# Antibody Fv Variants Against a Xanthomonadaceae Phage-Related Protein

Target, a phage-related protein from Xanthomonadaceae: MRLRLLTSGQWQVAALIDDRDRCEVLEALNALAANKQTEATAAGFRVWWEQIPAEGPRQLSDAVYHRVDAKNEIYEFCKRAHRVLCFEAGGRLIVCSHVMPKGTQKTPKKEVERAVKLKKEYERALVNGGVEIVEDDE

Starting antibody Fv, numbered sequentially along each chain (H: heavy, L: light): VH: QVQLVQSGAEVKKPGASVKVSCKASGYTFAYAPLHWVRQAPGQRPEWMGWIYVLPGLIKYSQKFQDRVNLTRDTSASTVFMELINLRFEDTAIYYCIRGPNLDPWGQGTLVTVSS VL: EIVLTQSPLSLPVTLGQPASISCRSSQDLTDDDGTQGLNWFQQRPGQSPRRLIYKAANRSSGVPDRFSGSGSGTDFTLRISRVEAEDIGVYYCMQGLQAEKTFGQGTRLEIK

Predicted structure:
């Protein structure tokens, strides 16, 4: 399993690279950045990730970062009309599942289940020593 | 280029301990795991464990878990493998290996346990 | 524990001829995504091992086309279409399906 490094700082934020060498989260953030109505949202996620304090993203306000599934400890960053579902992977690493539009106040169960599935895949790959983080095009 | 450079050969007595270092270069040390494998003369390779700096985890094989200790010095991009209570059977070449692809392997460190 | 059994353990070949090495697993090596958790390594005399094949059939970067892997489940084969002098060494299969990695006994490839 390969993870694309999205932002480096006190904490690292990364997302899955699929078997076709694509990072869905990065593509979604780039699409938001390319649209005048959503470019501030894309930039805002990056700024929040750069500013995660050493104590972690839970030090951010609940409006910014909160838990959406207690059983599996799935979290989201929420900015304007978008959410980024994620989990805390240990060692000051956050792994993002996907970007989605905010259609309701509560994150749909199917989107939470998608993030849970990725978290379980990550945990299995980690046990096998099978996870690496890939920096940008360097 | 990714390189793993290990400490030199060692000769130890039974009951002693050995600590082998592995210095990584050519990639960001924290972003890939390091595995440890040993190969005794005329025997198949044996996996001993892996270490992640990020997310800060270690796993040992069941065979070695009571005698092996993996540590790291992140500022030096170096991992250490310590094996305690050495026996004659521990005579082997010890390799560090970049994961997840298990490529490249370090040059190996010969540990000889001899009375 | 997954046991890997290689055959043959010693393989004398003539330069330019094909070679085949078998690896049999005590358990199915098919992962949840349908991929095979079987790898092949080459260890030339006096050198560290290098990976030749991953996921049963994929060549690692820089591995010549004369090397190919095949098989699924419990039966796997490494094939060299035309043996060259630089191919002398010991070949190991390894399963990466479980956390506890295990290796085959090795096959020593030698020139007749």
């Amino acid at each position: 399993m390969r993870l694309r490094l999205l932002t480096s700082g006190q904490w690292q934020v990364a997302a899955l690279i699929d078997d076709r060498d694509r990072c869905e989260v990065l593509e979604a953030l780039n699409a938001l950045a390319a649209n005048k109505q959503t470019e501030a949202t894309a930039a805002g996620f990056r700024v929040w990730w750069e500013q995660i304090p050493a104590e972690g993203p839970r030090q951010l306000s609940d409006a910014v970062y909160h838990r959406v599934d207690a059983k599996n400890e799935i979290y989201e960053f929420c900015k304007r009309a978008h959410r980024v579902l994620c989990f805390e992977a240990g060692g000051r690493l956050i792994v993002c599942s996907h970007v989605m539009p905010k259609g309701t106040q509560k994150t749909p169960k199917k989107e939470v289940e998608r993030a849970v599935k990725l978290k379980k895949e990550y945990e299995r790959a980690l046990v096998n020593g099978g996870v690496e983080i890939v920096e940008d095009d360097e | 280029q990714v390189q793993l450079v290990q400490s030199g050969a060692e000769v130890k007595k039974p009951g002693a301990s050995v600590k082998v270092s592995c210095k990584a270069s050519g990639y960001t040390f924290a972003y890939a795991p390091l595995h440890w494998v040993r190969q005794a003369p005329g025997q198949r390779p044996e996996w001993m464990g892996w270490i992640y700096v990020l997310p800060g985890l270690i796993k040992y094989s069941q065979k070695f878990q009571d005698r092996v200790n993996l540590t790291r010095d992140t500022s030096a991009s170096t991992v250490f493998m310590e094996l305690i209570n050495l026996r004659f059977e521990d005579t082997a070449i010890y390799y560090c290996i970049r994961g997840p692809n298990l490529d490249p392997w370090g040059q190996g460190t010969l540990v000889t346990v001899s009375s | 524990e997954i046991v890997l059994t290689q055959s043959p353990l010693s393989l004398p070949v003539t330069l330019g001829q094909p070679a085949s090495i078998s690896c049999r697993s005590s358990q199915d090596l098919t992962d949840d995504d349908g991929t095979q958790g079987l790898n092949w390594f080459q260890q030339r005399p006096g050198q560290s091992p290098r990976r030749l094949i991953y996921k049963a059939a994929n060549r690692s970067s820089g591995v010549p086309d004369r090397f190919s892997g095949s098989g699924s489940g419990t039966d796997f084969t490494l094939r060299i279409s035309r043996v060259e002098a630089e191919d002398i060494g010991v070949y190991y299969c390894m399963q990466g399906l479980q956390a506890e990695k295990t290796f085959g006994q090795g096959t020593r490839l030698e020139i007749k």

All structures here were computed, and every reported effect on binding rests on a computational interface score, not an experiment.

## CDR-H2, CDR-H3 and CDR-L3

Step 1 combined H:Tyr52 to Thr in CDR-H2 with H:Pro100 to Asn in CDR-H3. Binding was expected to decrease far below that of the parent, which was kept. H:Tyr52 had packed on target Leu126, Gly129 and Val131, with side-chain hydrogen bonds to the backbone of Gly130 and Val131. H:Pro100 had packed on target Gly130, Val131 and Glu132. Neither new side chain was placed reliably. The loss of tyrosine's broad aromatic surface may have contributed, but the two substitutions cannot be separated.

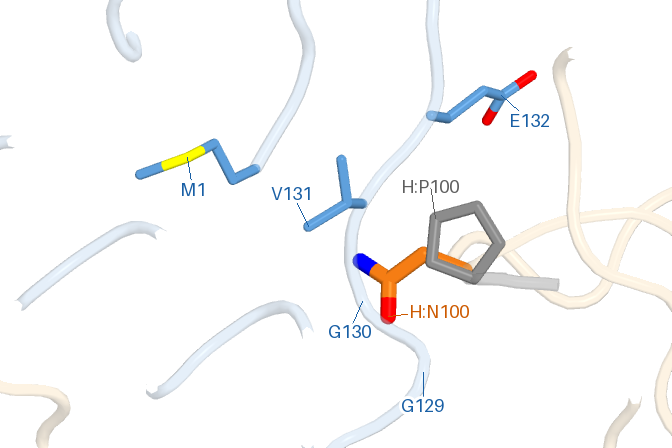
H:Pro100 to Asn, with the old side chain in gray, the new one in orange and target residues Met1, Gly129, Gly130, Val131 and Glu132 in blue. Throughout, dashed lines are the polar contacts of just the one model drawn; the text follows the consensus of the predictions, so the two can differ.

Step 2 changed L:Gln98 to Glu in CDR-L3. The substitution was predicted to spare affinity, leaving it about level with the parent, which was retained. Before and after, this side chain only grazed target Asn128. A negative charge added at such a marginal contact probably had little to act on.

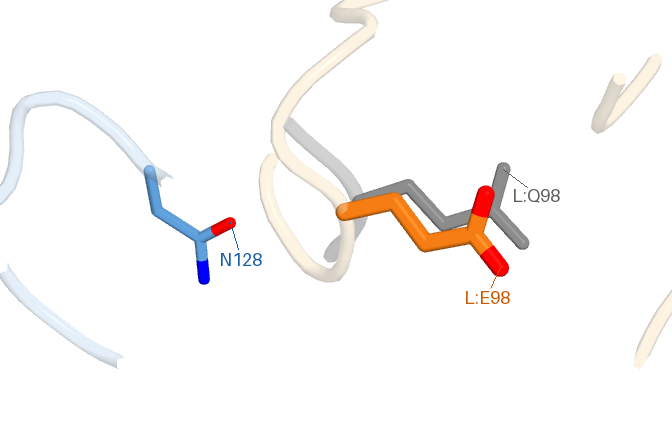
L:Gln98 to Glu, beside target residue Asn128.

Step 3 combined H:Pro33 to His in CDR-H1, H:Pro55 to His in CDR-H2 and L:Ala99 to Pro in CDR-L3. Together they were predicted to raise affinity by a large margin, and the triple variant became the parent. H:Pro33 had made only slight contact with target Gly129 and Val131. H:His33 packed on Leu126, Gly129 and Val131, and its side chain hydrogen-bonded to the backbone of Leu126 and Val131. A backbone-to-backbone bond with Val131 also formed.

H:Pro55 had packed on target Gly90 and Leu126 and shared a backbone-to-backbone bond with Gly91. H:His55 instead bonded through its side chain to Tyr122 and to the backbone of Ala89 and Gly90, while packing on Gly90, Leu93 and Leu126. L:Pro99 kept its predecessor's packing on target Val127 but lost the backbone bond to Asn128. The likely benefit was polar, aromatic histidine where proline had no side-chain hydrogen bonds to offer, though no variant isolated any one of the three.

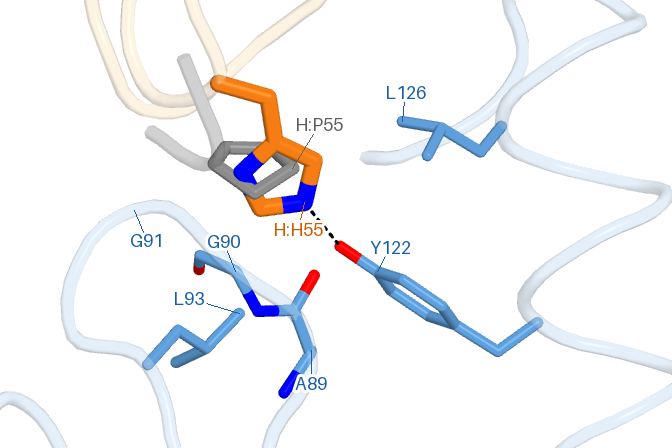
H:Pro55 to His, with target residues Ala89, Gly90, Gly91, Leu93, Tyr122 and Leu126.

## CDR-H2 and CDR-H1

Step 4 changed H:Tyr52 to Leu in CDR-H2. The variant's predicted grip on the target was far looser than before, so the parent stayed. H:Tyr52 had packed on target Leu126 and Val131; H:Leu52 made only slight contact with Leu126. Leucine is hydrophobic but smaller and not aromatic, which probably left this patch poorly covered. At the edge, H:Thr28 also lost its backbone bond to target Glu135.

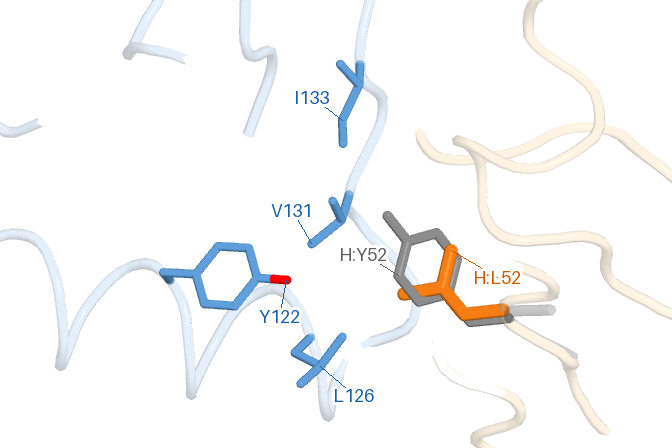
H:Tyr52 to Leu, with target residues Tyr122, Leu126, Val131 and Ile133.

Step 5 changed H:Thr28 to Asn in CDR-H1. Binding was expected to stay about level with the parent, which was kept. H:Thr28 had hydrogen-bonded to target Glu135 through both backbone and side chain. H:Asn28 lost both bonds and kept only a marginal contact, while neighboring H:Tyr31 gained packing on target Leu5. That gain may have offset the loss.

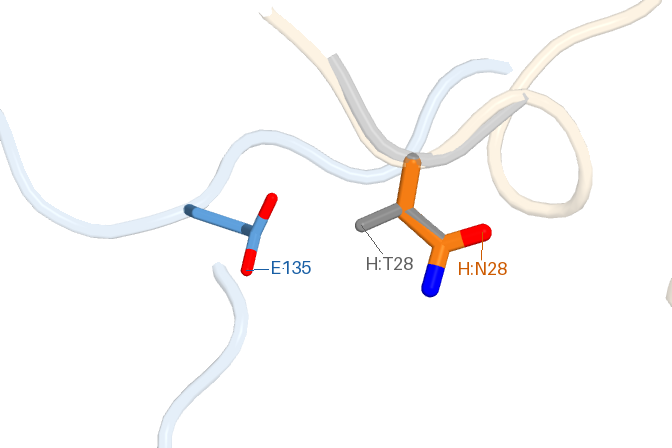
H:Thr28 to Asn, beside target residue Glu135.

## The light-chain loops

Step 6 changed L:Lys101 to Ser in CDR-L3. The substitution was predicted to compromise affinity, and the parent was retained. The lysine side chain had packed on target Asn128 and hydrogen-bonded to both its side chain and its backbone. Serine, much shorter, held no steady contact with the target, probably because it could not reach. Side-chain bonds from H:Trp50 to the backbone of target Val127 and from H:His55 to that of Gly90 also disappeared.

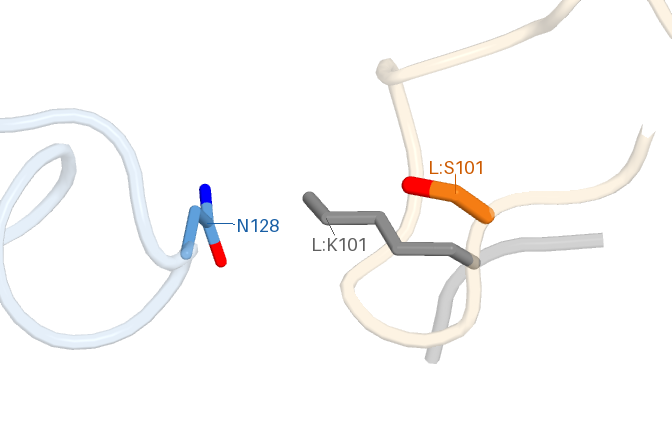
L:Lys101 to Ser, beside target residue Asn128.

Step 7 changed L:Asp32 to Phe in CDR-L1. By prediction, this lowered the binder's affinity, and the parent was kept. The aspartate had only touched target Arg124 lightly, whereas phenylalanine packed on it. The extra packing did not compensate, perhaps because the substitution removed a negative charge beside a positively charged arginine. On the heavy chain, H:Thr28 lost its backbone bond to target Glu135, and H:Tyr31 lost its packing on Gln12.

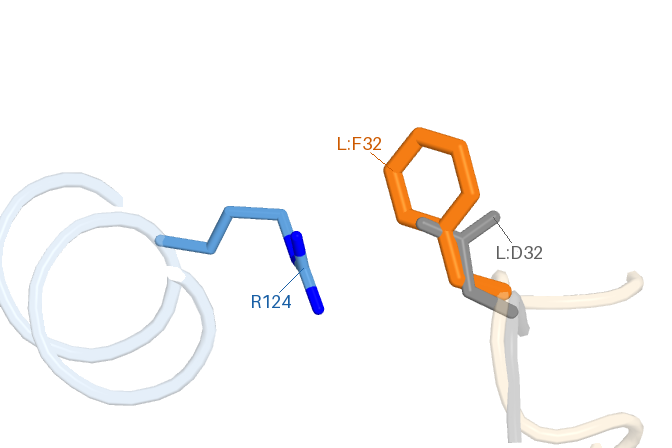
L:Asp32 to Phe, beside target residue Arg124.

## CDR-H1 and the tip of CDR-H2

Step 8 changed H:His33 to Trp in CDR-H1. The variant's modelled grip was far looser than before, and the parent stayed. H:His33 had packed on target Leu126, Gly129 and Val131 and hydrogen-bonded to the backbone of Leu126 and Val131. The model gave no trustworthy position for tryptophan. Its larger side chain may simply have been too bulky for a site that histidine filled.

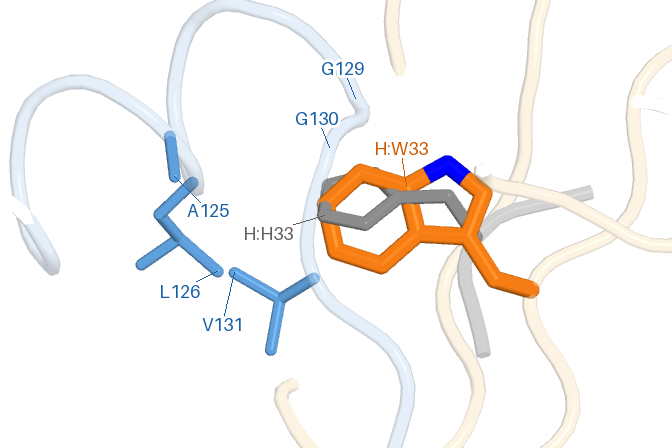
H:His33 to Trp, with target residues Ala125, Leu126, Gly129, Gly130 and Val131.

Step 9 changed H:Leu54 to Gly in CDR-H2. Binding was expected to decrease far below the parent, which was retained. H:Leu54 had packed on target Leu93. Glycine has no side chain with which to replace that hydrophobic contact, a plausible reason for the drop, although the new arrangement was itself uncertain.

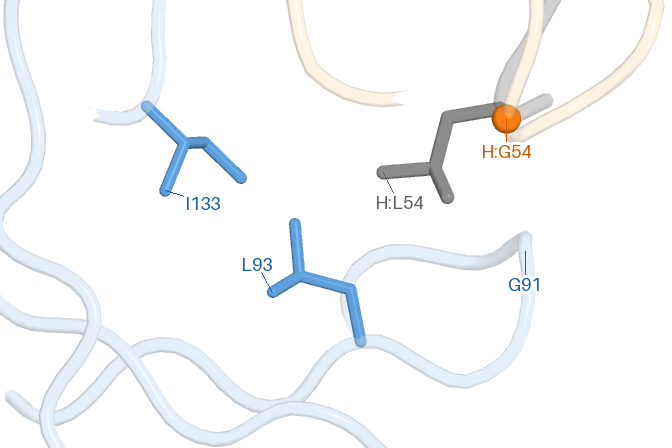
H:Leu54 to Gly, with target residues Gly91, Leu93 and Ile133.

Step 10 combined H:Leu54 to Ile in CDR-H2 with L:Gly96 to Lys in CDR-L3. The pair was predicted to compromise affinity severely, and the parent was kept. H:Leu54 had packed on target Leu93, while the backbone of L:Gly96 had hydrogen-bonded to Asn128. Neither replacement could be placed with confidence. The contacts therefore do not show which substitution did the damage.

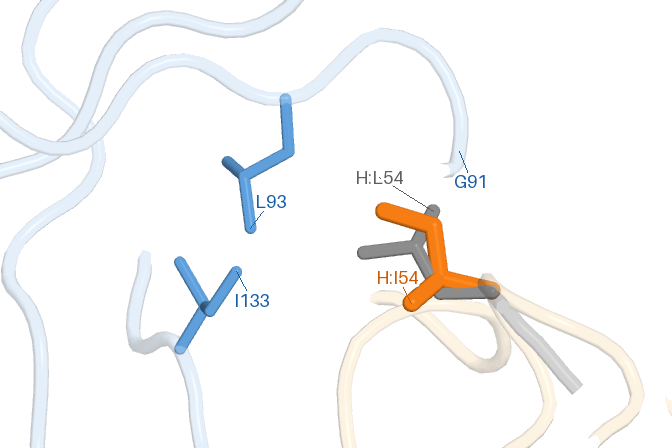
H:Leu54 to Ile, with target residues Gly91, Leu93 and Ile133.

Step 11 combined H:Tyr52 to Ile with H:Leu54 to Tyr, both in CDR-H2. By prediction, the pair lowered affinity, and the parent stayed. H:Ile52 still packed on target Leu126 and Val131, as tyrosine had. H:Tyr54 kept the packing on Leu93, added Ile133 and hydrogen-bonded to Tyr122. In exchange, H:His55 lost its bonds to Tyr122 and the backbone of Gly90, and H:Trp50 lost its bond to the backbone of Val127. The new tyrosine may have displaced histidine's polar contacts, but the two substitutions were not tested apart.

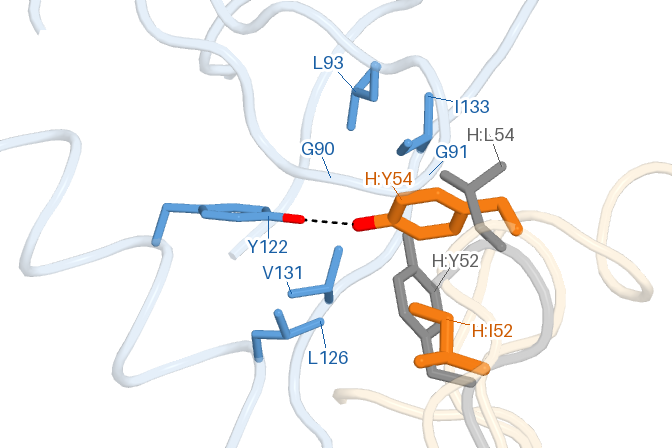
H:Tyr52 to Ile and H:Leu54 to Tyr, with target residues Gly90, Gly91, Leu93, Tyr122, Leu126, Val131 and Ile133.

Step 12 changed H:Leu54 to Phe in CDR-H2. The variant's predicted grip was far looser than before, and the parent was retained. Yet phenylalanine packed on target Gln12, Gly91, Leu93 and Ile133, where leucine had packed on Leu93 alone. H:Thr28 lost its backbone bond to Glu135 and H:Tyr31 its packing on Gln12, while L:Leu97 gained a backbone bond to Asn128. These contacts do not account for so large a drop.

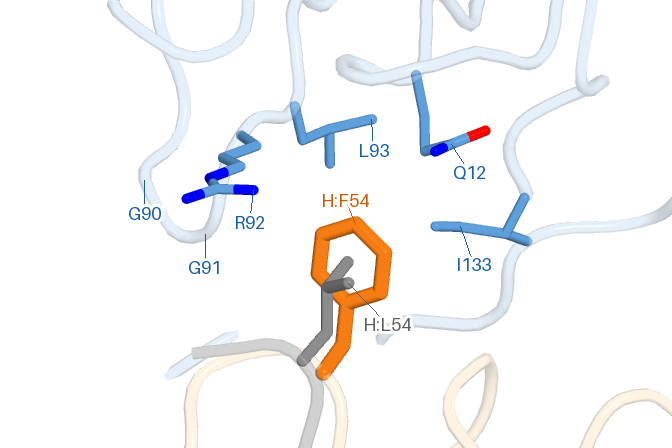
H:Leu54 to Phe, with target residues Gln12, Gly90, Gly91, Arg92, Leu93 and Ile133.

## The heavy-chain loops and CDR-L3

Step 13 changed H:Leu34 to Thr in CDR-H1. Binding was expected to increase relative to the parent, and the variant took its place. Neither leucine nor threonine made steady contact with the target, and no other contact changed, so the interface offers no explanation.

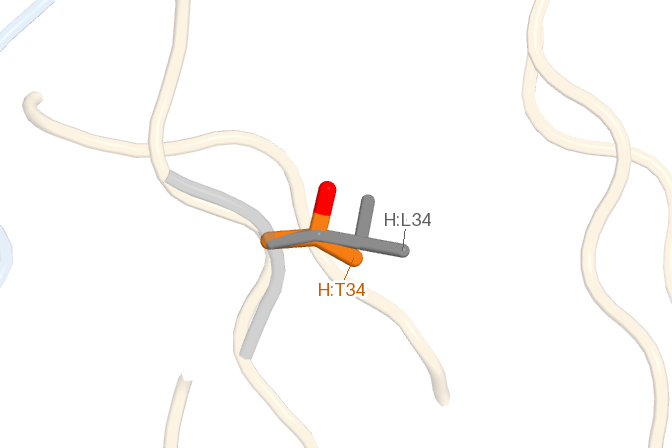
H:Leu34 to Thr, with no target residue close enough to be drawn.

Step 14 combined H:Tyr31 to Phe in CDR-H1 with H:Tyr52 to Phe in CDR-H2. The pair was predicted to boost affinity, and it became the parent. Contacts were unchanged: residue 31 packed on target Gln12, Ile133 and Glu135 and kept its backbone-to-backbone bond with Ile133, while residue 52 packed on Leu126 and Val131. Each substitution removed a hydroxyl that was making no hydrogen bond to the target, so less polar rings may have suited these contacts better. The share owed to each is unknown.

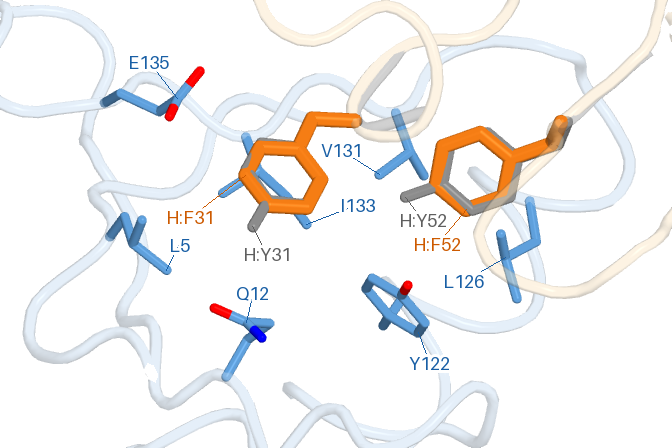
H:Tyr31 to Phe and H:Tyr52 to Phe, with target residues Leu5, Gln12, Tyr122, Leu126, Val131, Ile133 and Glu135.

Step 15 changed L:Gly96 to Ser in CDR-L3. By prediction, this kept affinity about unchanged, and the parent stayed. The backbone bond from this position to target Asn128 survived. Since that contact does not depend on the side chain, a small one was probably tolerated.

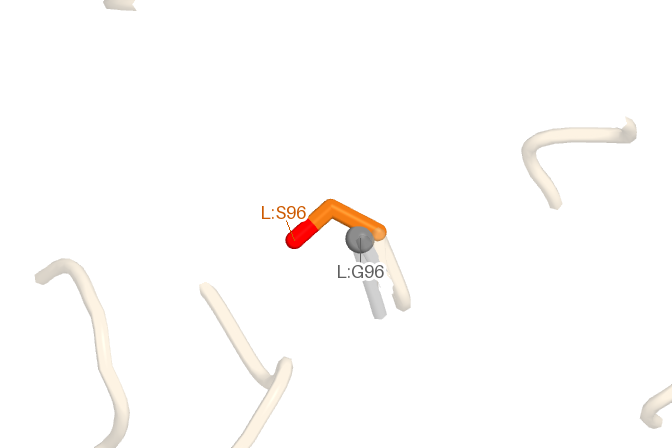
L:Gly96 to Ser, with no target residue close enough to be drawn.

Step 16 changed H:Gly99 to Ala in CDR-H3. The variant's predicted grip was tighter than before, and it became the parent. Both residues only brushed target Gly129, Val131 and Glu132. Nearby, H:Pro100 gained packing on Arg2. Against that, H:Trp50 lost its packing on Leu126 and its bond to the backbone of Val127, and L:Pro99 lost its packing on Val127. The contacts do not clearly explain the gain.

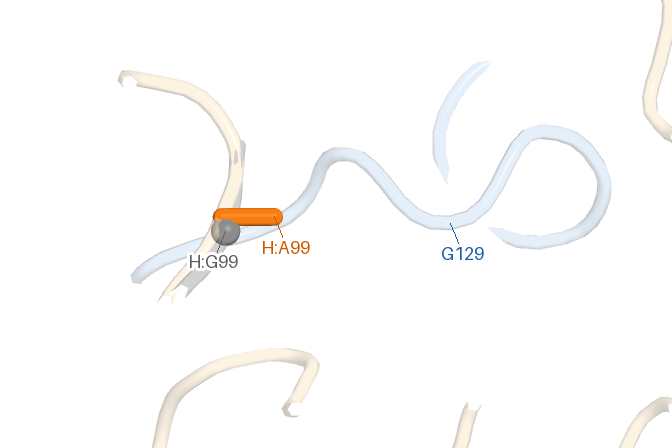
H:Gly99 to Ala, beside target residue Gly129.

The design from step 16 was the overall best, with predicted binding far stronger than that of the starting Fv: VH: QVQLVQSGAEVKKPGASVKVSCKASGYTFAFAHTHWVRQAPGQRPEWMGWIFVLHGLIKYSQKFQDRVNLTRDTSASTVFMELINLRFEDTAIYYCIRAPNLDPWGQGTLVTVSS VL: EIVLTQSPLSLPVTLGQPASISCRSSQDLTDDDGTQGLNWFQQRPGQSPRRLIYKAANRSSGVPDRFSGSGSGTDFTLRISRVEAEDIGVYYCMQGLQPEKTFGQGTRLEIK

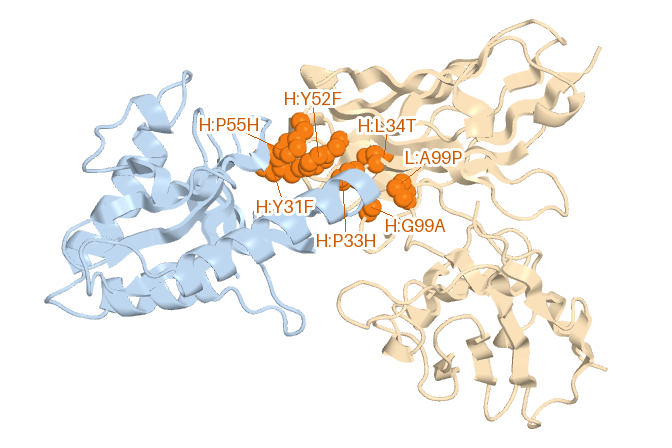
The whole final complex, with the target in pale blue, the binder in pale orange and the side chains that differ from the start as orange spheres.

## What this target wants from a binder

The predictions favored a heavy-chain center built on histidine at H:33 and H:55, able to pack and to hydrogen-bond with the target's backbone. Both arrived together with L:Ala99 to Pro, so their separate worth is unproven, but tryptophan at H:33 was strongly disfavored.

Position H:52 favored an aromatic side chain against target Leu126 and Val131. Leucine alone fell far short, and threonine and isoleucine appeared only in weaker pairs. Phenylalanine was favored there alongside phenylalanine at H:31. Position H:54 favored leucine: glycine and phenylalanine each cost much predicted affinity, and isoleucine and tyrosine did no better in combinations.

On the light chain, the predictions favored a long, positively charged lysine at L:101 to reach target Asn128, and a negatively charged aspartate at L:32 near Arg124. Positions H:28, L:98 and L:96 tolerated the single substitutions tried, though lysine at L:96 remains unresolved. Threonine at H:34 and alanine at H:99 were favored for reasons the contacts leave open.

The designs to avoid, on these predictions, are those that shorten L:101, remove the charge at L:32 or replace H:Leu54. More contact alone was no guarantee of stronger predicted binding, as phenylalanine at H:54 and at L:32 showed.